# Teaching an antibody to hold a HEAT repeat protein

The target is a HEAT repeat protein from Actinomycetota, a stack of short helices joined by loops. The binder is an antibody Fv, with a heavy chain (H:) and a light chain (L:). Residues are numbered sequentially along each chain shown.

Target: MPDDIENLVRRLVGGDSTVAPELLDLAKTDNSPILLVAAALVAGAPGDLLTRATASAATTRDRQLVAIATAHLDGDEDRLDGFVRDHLAEHPDNVLVAWIAAQHIDPQR

Starting design: VH: EVQLVESGGGLVQPGGSLRLSCAASGFTLRFYYVHWVRQAPGKGLEWVASILRYYGIISYADSVKGRFTISADTSKNTAYLQMNSLRAEDTAVYYCAREALLLFVPYDDDDESIYWGQGTLVTVSS VL: DIQMTQSPSSLSASVGDRVTITCRASQSVDIFVAWYQQKPGKAPKLLIYSTDNLDSGVPSRFSGSRSGTDFTLTISSLQPEDFATYYCQQFRKGSTFGQGTKVEIK

Modelled complex:
Amino acid sequence: MPDDIENLVRRLVGGDSTVAPELLDLAKTDNSPILLVAAALVAGAPGDLLTRATASAATTRDRQLVAIATAHLDGDEDRLDGFVRDHLAEHPDNVLVAWIAAQHIDPQR
Amino acid sequence: EVQLVESGGGLVQPGGSLRLSCAASGFTLRFYYVHWVRQAPGKGLEWVASILRYYGIISYADSVKGRFTISADTSKNTAYLQMNSLRAEDTAVYYCAREALLLFVPYDDDDESIYWGQGTLVTVSS
Amino acid sequence: DIQMTQSPSSLSASVGDRVTITCRASQSVDIFVAWYQQKPGKAPKLLIYSTDNLDSGVPSRFSGSRSGTDFTLTISSLQPEDFATYYCQQFRKGSTFGQGTKVEIK
């Protein structure tokens, strides 16, 4: 269910790291771009998760999310800044992008 | 401690201009959304404008587009609202507020999701 | 801008009453609605964000819910300190407040 995935993602970004095993387990079979990006962020590596997310992203919002996550995990800070700026201007409600941005601009958090 | 102090309100004639300031302390302003929200006497709240300075993201309510400009000076840790072509309906108390980047997700018990200043009164009258 | 139609504009209630305030969004705002309390001469205070999450330190008698584009703030047992004006806010795209609900003592 999309609500289950979105709830797990909200708990993760709110500081509940205990959801990480469930996100990773769901990502084995579910191709939701939001889930796959969350799992890649939890794993700290893109693996095949971002490749699958790229293939399943059908909306501009989801394609931008995948590009942002990729730039973040690649350590490409200049590209990340541009992507985050463009995305948050139109999608300030994207919790994963906001989470990446918060970590990027205040890494000592 | 997080604090926001608005200043620059006053009496101004219709068609005039005024600049409001929101001096921030206890946090680095450029990393947070800063909002201007106004409230006409005896009326409800109206969002006016927002800025996230680090990314250069700015937005305005339709009622003020083209007349108001939100900005921030990182060296002074201060946000501004430049108000031009003022009208009687712009009369209000203007609040600035800081919102954490993640307002729409849960935070721990030790932080507030939003902080407000005390407000500054702008009166537009002949 | 997205419109938020809040009702009622005012109500009278007694301590202990259950109070319900509603907001209807003019289009989908997903879960991105907040509720504020404001007392005279004070800045607004956030009660609930993202439909149903209580802000830190907010009493559990406050709750929020959603049905489609209709959002509800409920106070399960009104206390003397709850007499105030309440606002909903959408924050999915820009921001829009409802016009407010004044809760008065009967």

In the starting pose, the heavy chain does most of the gripping. H:Phe31 and H:Tyr54 rest against target Ile105, and H:Tyr54 also hydrogen-bonds to target Asp81. H:Tyr55 spans target Asp81, Val84, Arg85, Ala101 and Ile105, while H:Ile57 covers Leu88 and Ala89. In the third heavy-chain loop, H:Leu101 and H:Leu102 press on Ala98, Trp99 and Ala101. The light chain works near the target's Asp93, which L:Phe32 touches and L:Arg92 meets with a salt bridge. L:Asp30 lies close to target Glu6, a pairing of like charges.

Both the structures and the shifts in binding described here are a computational model's predictions, not laboratory observations.

## Step 1: H:F31L + H:Y54E

Can two aromatic residues at the edge of the site be replaced? H:Phe31 packs against target Ile105, and H:Tyr54 does the same while hydrogen-bonding to Asp81. The pair is expected to reduce affinity severely, so the starting design remains the baseline. The model finds no reliable pose, leaving no new contacts to read. Losing the tyrosine's ring and placing a negative charge near Asp81 may both hurt, but the two changes are not separated.

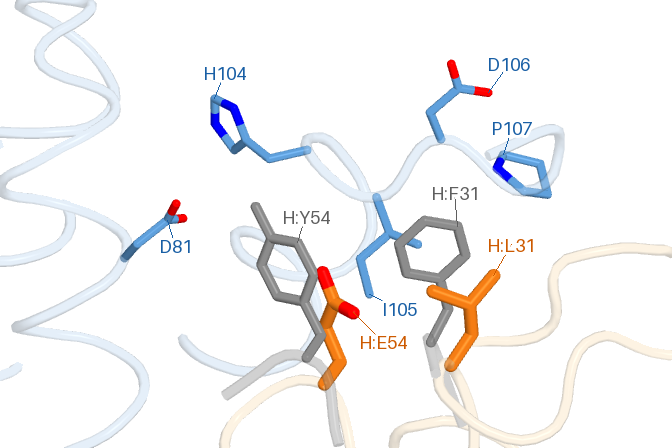
H:F31L + H:Y54E near target Asp81, His104 and Ile105, with the old side chains in gray, the new ones in orange and the target's residues in blue. In every panel, a dashed line is a polar contact in that particular model; the discussion ignores those that don't recur across predictions.

## Step 2: H:F104P

What does H:Phe104 contribute, given that it has no lasting contact with the target? This change swaps it for proline, in the middle of the third heavy-chain loop. The variant is predicted to bind far more weakly, and the baseline stays put. No dependable pose emerges, and the old contacts don't account for so large a loss. Proline restricts the backbone, so the loop's shape may suffer.

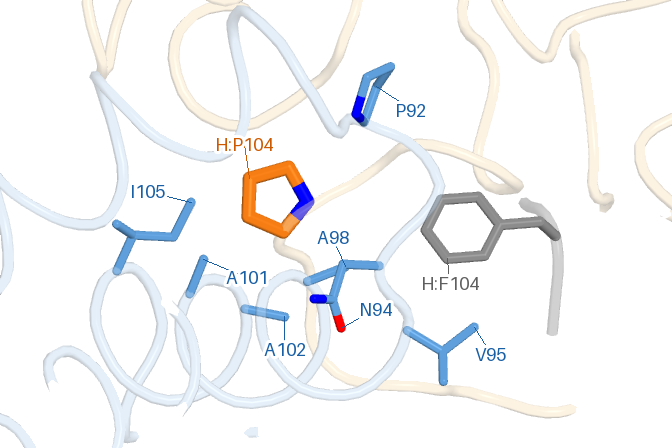
H:F104P, laid onto the earlier design's pose, near target Val95, Ala98 and Ala102.

## Step 3: H:V105L

Does a longer hydrophobic side chain suit position 105? H:Val105 only grazes target Val13. With leucine there, the design is predicted to bind more tightly, and it becomes the new baseline. H:Leu105 now sits firmly against Val13, probably because its extra length gives more hydrophobic contact.

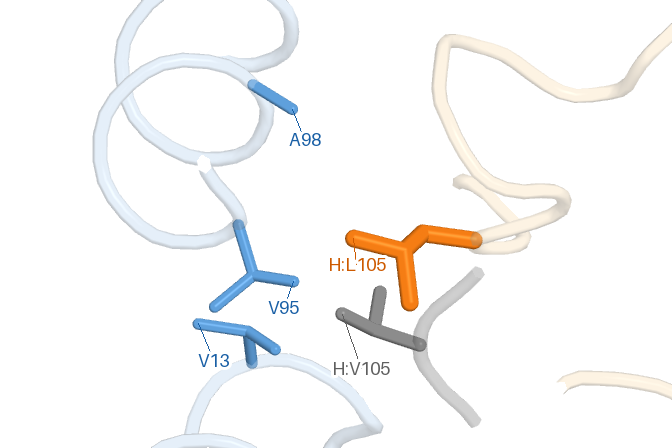
H:V105L near target Val13, Val95 and Ala98, with the old binder laid onto the new pose.

## Step 4: H:F31N + H:I57V

What if one side chain turns polar and another gets smaller? In the baseline, H:Phe31 packs on target Ile105 and Asp106, and H:Ile57 on Leu88. Together the changes are expected to enhance affinity, and both carry forward.

H:Asn31 keeps Ile105, and H:Val57 reaches Arg85 as well as Leu88. Nearby, H:Tyr54 gives up Asp81 for a hydrogen bond to the backbone of His104, and H:Tyr55 gains one to the backbone of Ala101. H:Leu102 picks up Ala102, which H:Tyr107 releases. The new tyrosine hydrogen bonds may explain the gain, though neither change can claim it alone.

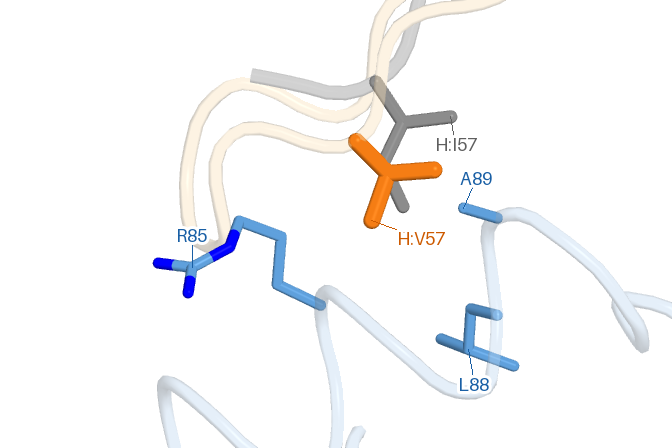
H:I57V near target Arg85, Leu88 and Ala89.

## Step 5: H:Y33R + H:L52S

How much do residues with only light contacts matter? H:Tyr33 brushes target Leu88 and Pro92, and H:Leu52 brushes Leu88. Changing both is predicted to weaken binding drastically, so the step 4 design remains the baseline. There is no trustworthy pose to inspect. A charged and a polar side chain are poor company for Leu88, but such slight contacts don't explain the size of the drop.

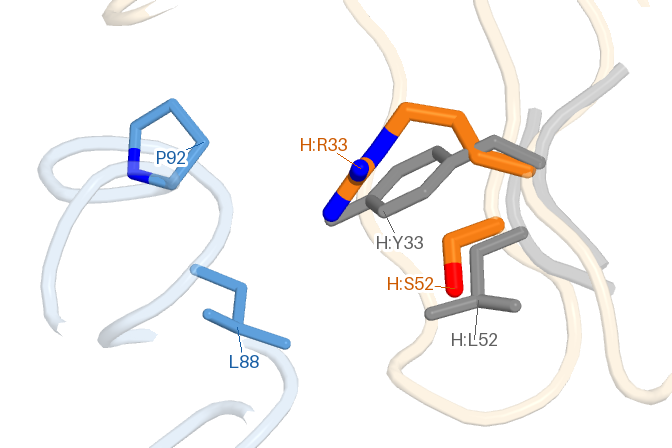
H:Y33R + H:L52S, laid onto the earlier design's pose, near target Leu88 and Pro92.

## Step 6: H:Y54K + L:R92M

Could a positive charge work at position 54, with one removed from the light chain? H:Tyr54 hydrogen-bonds to the backbone of target His104 and packs on Ile105. L:Arg92 forms a salt bridge with Asp93, but also lies near the like-charged Arg61. This pair is expected to reduce affinity by a wide margin, and the baseline is kept. Again the pose is unreliable. Glutamate in step 1 and lysine here both remove the tyrosine's ring, a plausible shared fault, though each came with a partner.

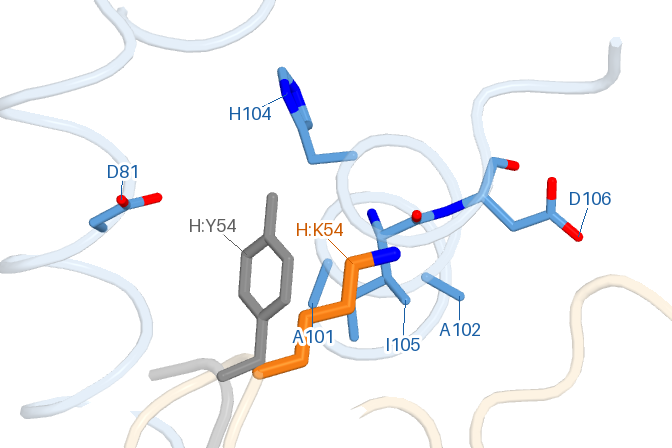
H:Y54K, laid onto the earlier design's pose, near target Asp81, His104 and Ile105.

## Step 7: H:L105M + L:R92P

Are H:Leu105 and L:Arg92 both needed as they are? The leucine packs on target Val13 and Gly14, and the arginine holds its salt bridge with Asp93. The double change is predicted to bind about as tightly as the baseline, which is not replaced. H:Met105 has no stable contact, L:Pro92 still touches Asp93, and H:Leu102 loses Ala102. Perhaps the arginine's attraction to Asp93 is partly offset by repulsion from Arg61, so that losing it costs little.

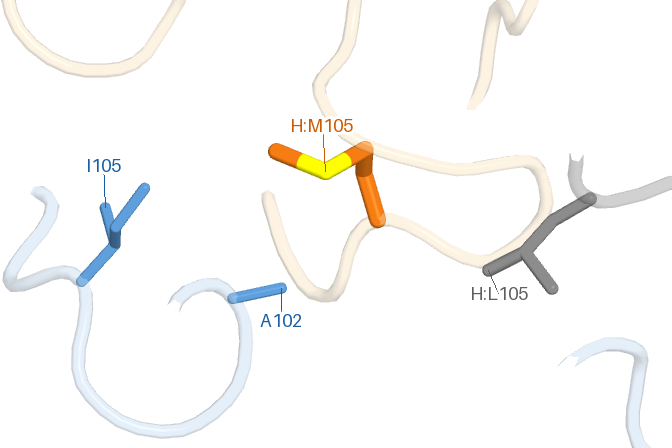
H:L105M near target Ala102 and Ile105, with the old binder laid onto the new pose.

## Step 8: L:D30N + L:F32I

Does the first light-chain loop need its charge and its aromatic ring? L:Asp30 pairs with target Arg10 but sits near Glu6, and L:Phe32 packs on Asp93 and Val95. Affinity is expected to stay roughly level, so nothing carries forward. L:Asn30 lightly meets Glu6 and Asp93, while L:Ile32 keeps only faint contact with Asp93 and Val95. L:Ile31 loses Arg10, and H:Val57 gains Ala89. Neutral asparagine gives up an attraction and a repulsion together, which may balance out.

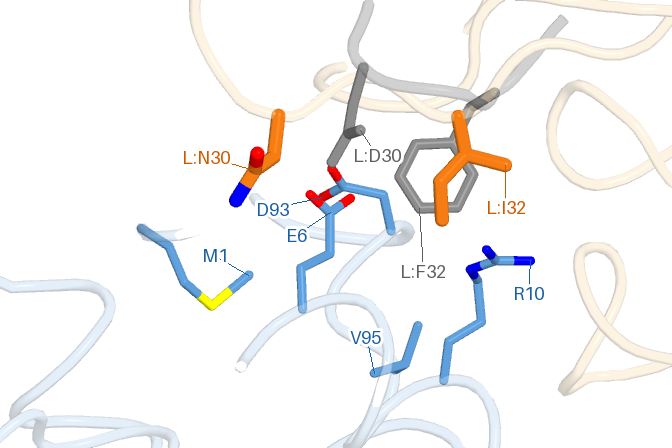
L:D30N + L:F32I near target Glu6, Arg10, Asp93 and Val95.

## Step 9: H:Y33F + H:L52P

Is a gentler change at position 33 acceptable when 52 becomes proline? H:Tyr33 would lose only its hydroxyl, and both original residues touch the target lightly, at Leu88 and, for the tyrosine, Pro92. The result is predicted to bind much more weakly, leaving the baseline alone. No confident placement is found. Because H:Leu52 is lost here and in step 5, its hydrophobic bulk may matter more than its contacts suggest, but position 33 changes both times too.

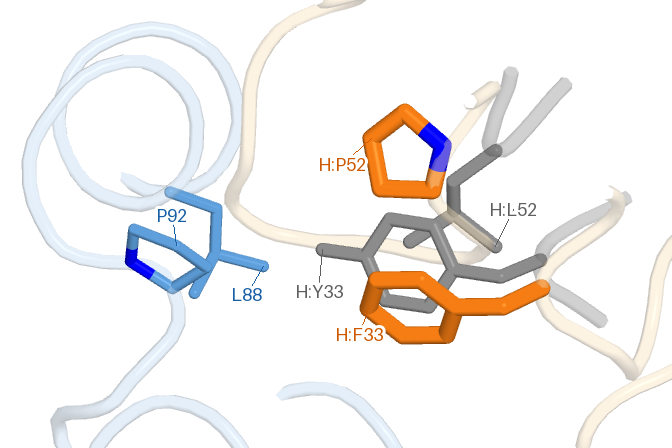
H:Y33F + H:L52P, laid onto the earlier design's pose, near target Leu88 and Pro92.

## Step 10: H:L52P + H:L105V

What happens when proline at 52 meets the original valine at 105? H:Leu52 skims target Leu88, and H:Leu105 packs on Val13 and Gly14. A steep fall in affinity is expected, and the baseline stands. The pose is lost once more. Valine at 105 was workable in the starting design, so the proline is the likelier source of trouble, perhaps by stiffening its loop.

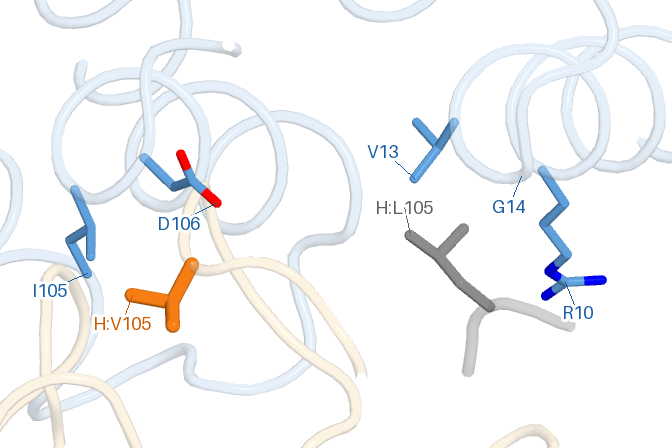
H:L105V, laid onto the earlier design's pose, near target Val13 and Gly14.

## Step 11: H:N31R + H:F104L

Can position 31 take a charge while 104 trades its ring for leucine? H:Asn31 packs on target Ile105. H:Phe104, without a steady contact at the start, now packs on Val13, Val95 and Ala98. The pair is predicted to bind more weakly, so the baseline remains. H:Arg31 still covers Ile105, but H:Leu104 holds nothing steadily. The lost aromatic contact is the likelier cause, although the pair was not split.

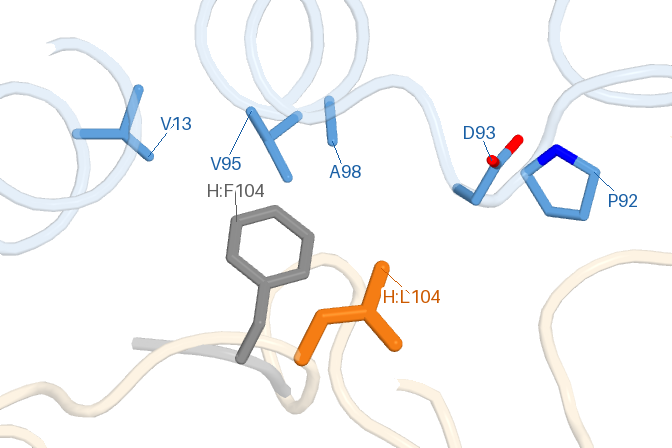
H:F104L near target Val13, Val95 and Ala98.

## Step 12: H:N31Q + H:L101N

Does the heavy chain's third loop accept a polar residue at 101? H:Leu101 packs on target Ala101 and Ala102, and H:Asn31 on Ile105. Making both changes is expected to reduce affinity, and neither is kept. H:Gln31 holds Ile105 and adds Pro107, whereas H:Asn101 has no lasting contact. H:Leu102 loses Trp99, H:Phe104 loses Val95, and H:Leu103 gains Ala98. L:Arg92 also moves away from Arg61. A polar amide probably suits the alanine surface less well than leucine does.

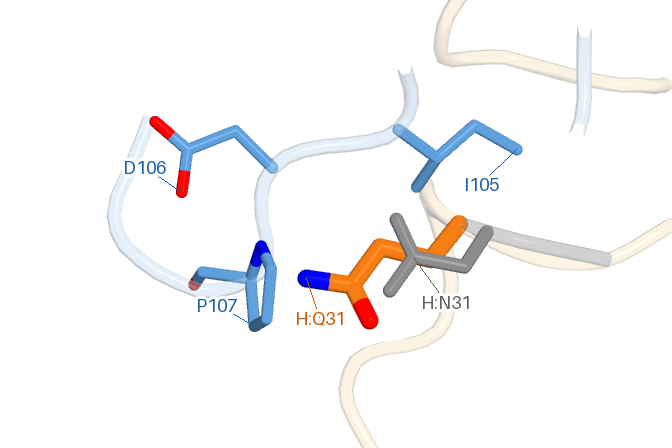
H:N31Q near target Ile105, Asp106 and Pro107.

## Step 13: H:Y55D

What does H:Tyr55 do at the center of the site? It packs on target Asp81, Val84, Arg85, Ala101 and Ile105, and its side chain hydrogen-bonds to the backbone of Ala101. Aspartate, tested alone, is predicted to bind far more weakly, and the baseline is unchanged. No solid pose results. The small, negatively charged side chain cannot replace the ring's broad contact, and Asp81 is a likely source of repulsion.

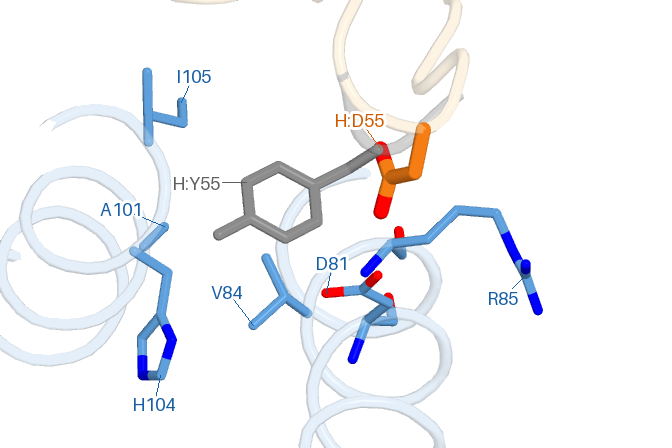
H:Y55D, laid onto the earlier design's pose, near target Asp81, Arg85, Ala101 and Ile105.

## Step 14: L:I31L + L:F32I

How particular is the light chain about its hydrophobic shapes? L:Ile31 packs on target Arg10, and L:Phe32 on Asp93 and Val95. Binding is predicted to be essentially unchanged, so the baseline persists. L:Leu31 just grazes Arg10, and L:Ile32 keeps Asp93 but not Val95. Meanwhile H:Val57 gains Ala89 and H:Tyr107 gains Gly14, which may make up the difference.

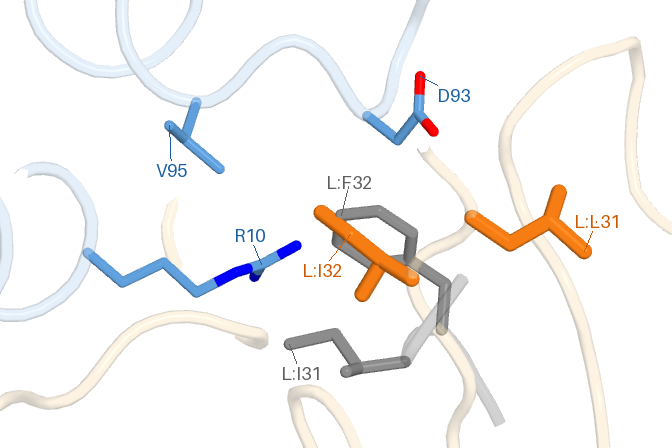
L:I31L + L:F32I near target Arg10, Asp93 and Val95.

## Step 15: H:P106L + L:R92S

Can a small polar residue meet Asp93 instead of a charged one? L:Arg92 has its salt bridge there, with Arg61 nearby, while H:Pro106 only glances off target Gly14. The pair is expected to enhance affinity and becomes the new baseline. L:Ser92 hydrogen-bonds to Asp93 and stays packed against it. H:Leu106 makes no steady contact, but H:Leu101 gains Ala98. Serine may help by engaging Asp93 without a positive charge near Arg61, though H:P106L may share the credit.

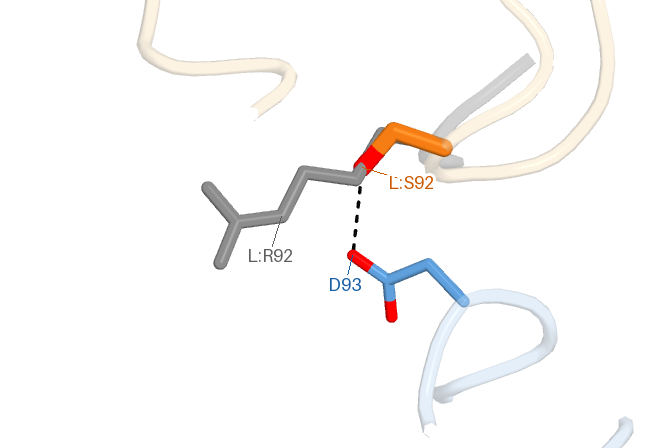
L:R92S near target Asp93.

## The best design

The step 15 design is the best overall, and is predicted to bind far more tightly than the starting one. It carries H:F31N, H:I57V, H:V105L, H:P106L and L:R92S.

Final design: VH: EVQLVESGGGLVQPGGSLRLSCAASGFTLRNYYVHWVRQAPGKGLEWVASILRYYGVISYADSVKGRFTISADTSKNTAYLQMNSLRAEDTAVYYCAREALLLFLLYDDDDESIYWGQGTLVTVSS VL: DIQMTQSPSSLSASVGDRVTITCRASQSVDIFVAWYQQKPGKAPKLLIYSTDNLDSGVPSRFSGSRSGTDFTLTISSLQPEDFATYYCQQFSKGSTFGQGTKVEIK

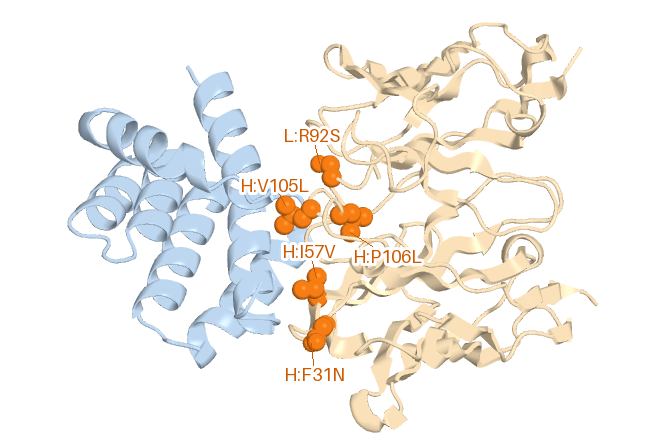
The whole final complex, with the target in pale blue, the binder in pale orange and the side chains that differ from the start as orange spheres.

## What this target wants from a binder

The predictions favor a hydrophobic and aromatic heavy-chain core. Tyrosine at H:55 has the clearest support, since aspartate alone is predicted to be very damaging. Tyrosine at H:54 also looks valuable: glutamate and lysine both fare badly, though only in pairs. Valine at H:57 sits well against Arg85 and Leu88.

In the third heavy-chain loop, leucine at H:101 and H:102 suits the surface around Ala98, Trp99, Ala101 and Ala102. Phenylalanine at H:104 seems worth keeping, and proline there is best avoided. Leucine at H:105 improves on valine by reaching Val13, yet the neutral result with methionine, paired with a light-chain change, hints at some slack.

H:31 can be polar while still covering Ile105. H:33 and H:52 deserve caution despite their light contacts, with proline at H:52 especially suspect.

The light chain appears more forgiving. Paired changes at L:30, L:31 and L:32 leave predicted affinity about level. At L:92, a small side chain that can hydrogen-bond to Asp93 looks like a good choice, and a positive charge seems unnecessary.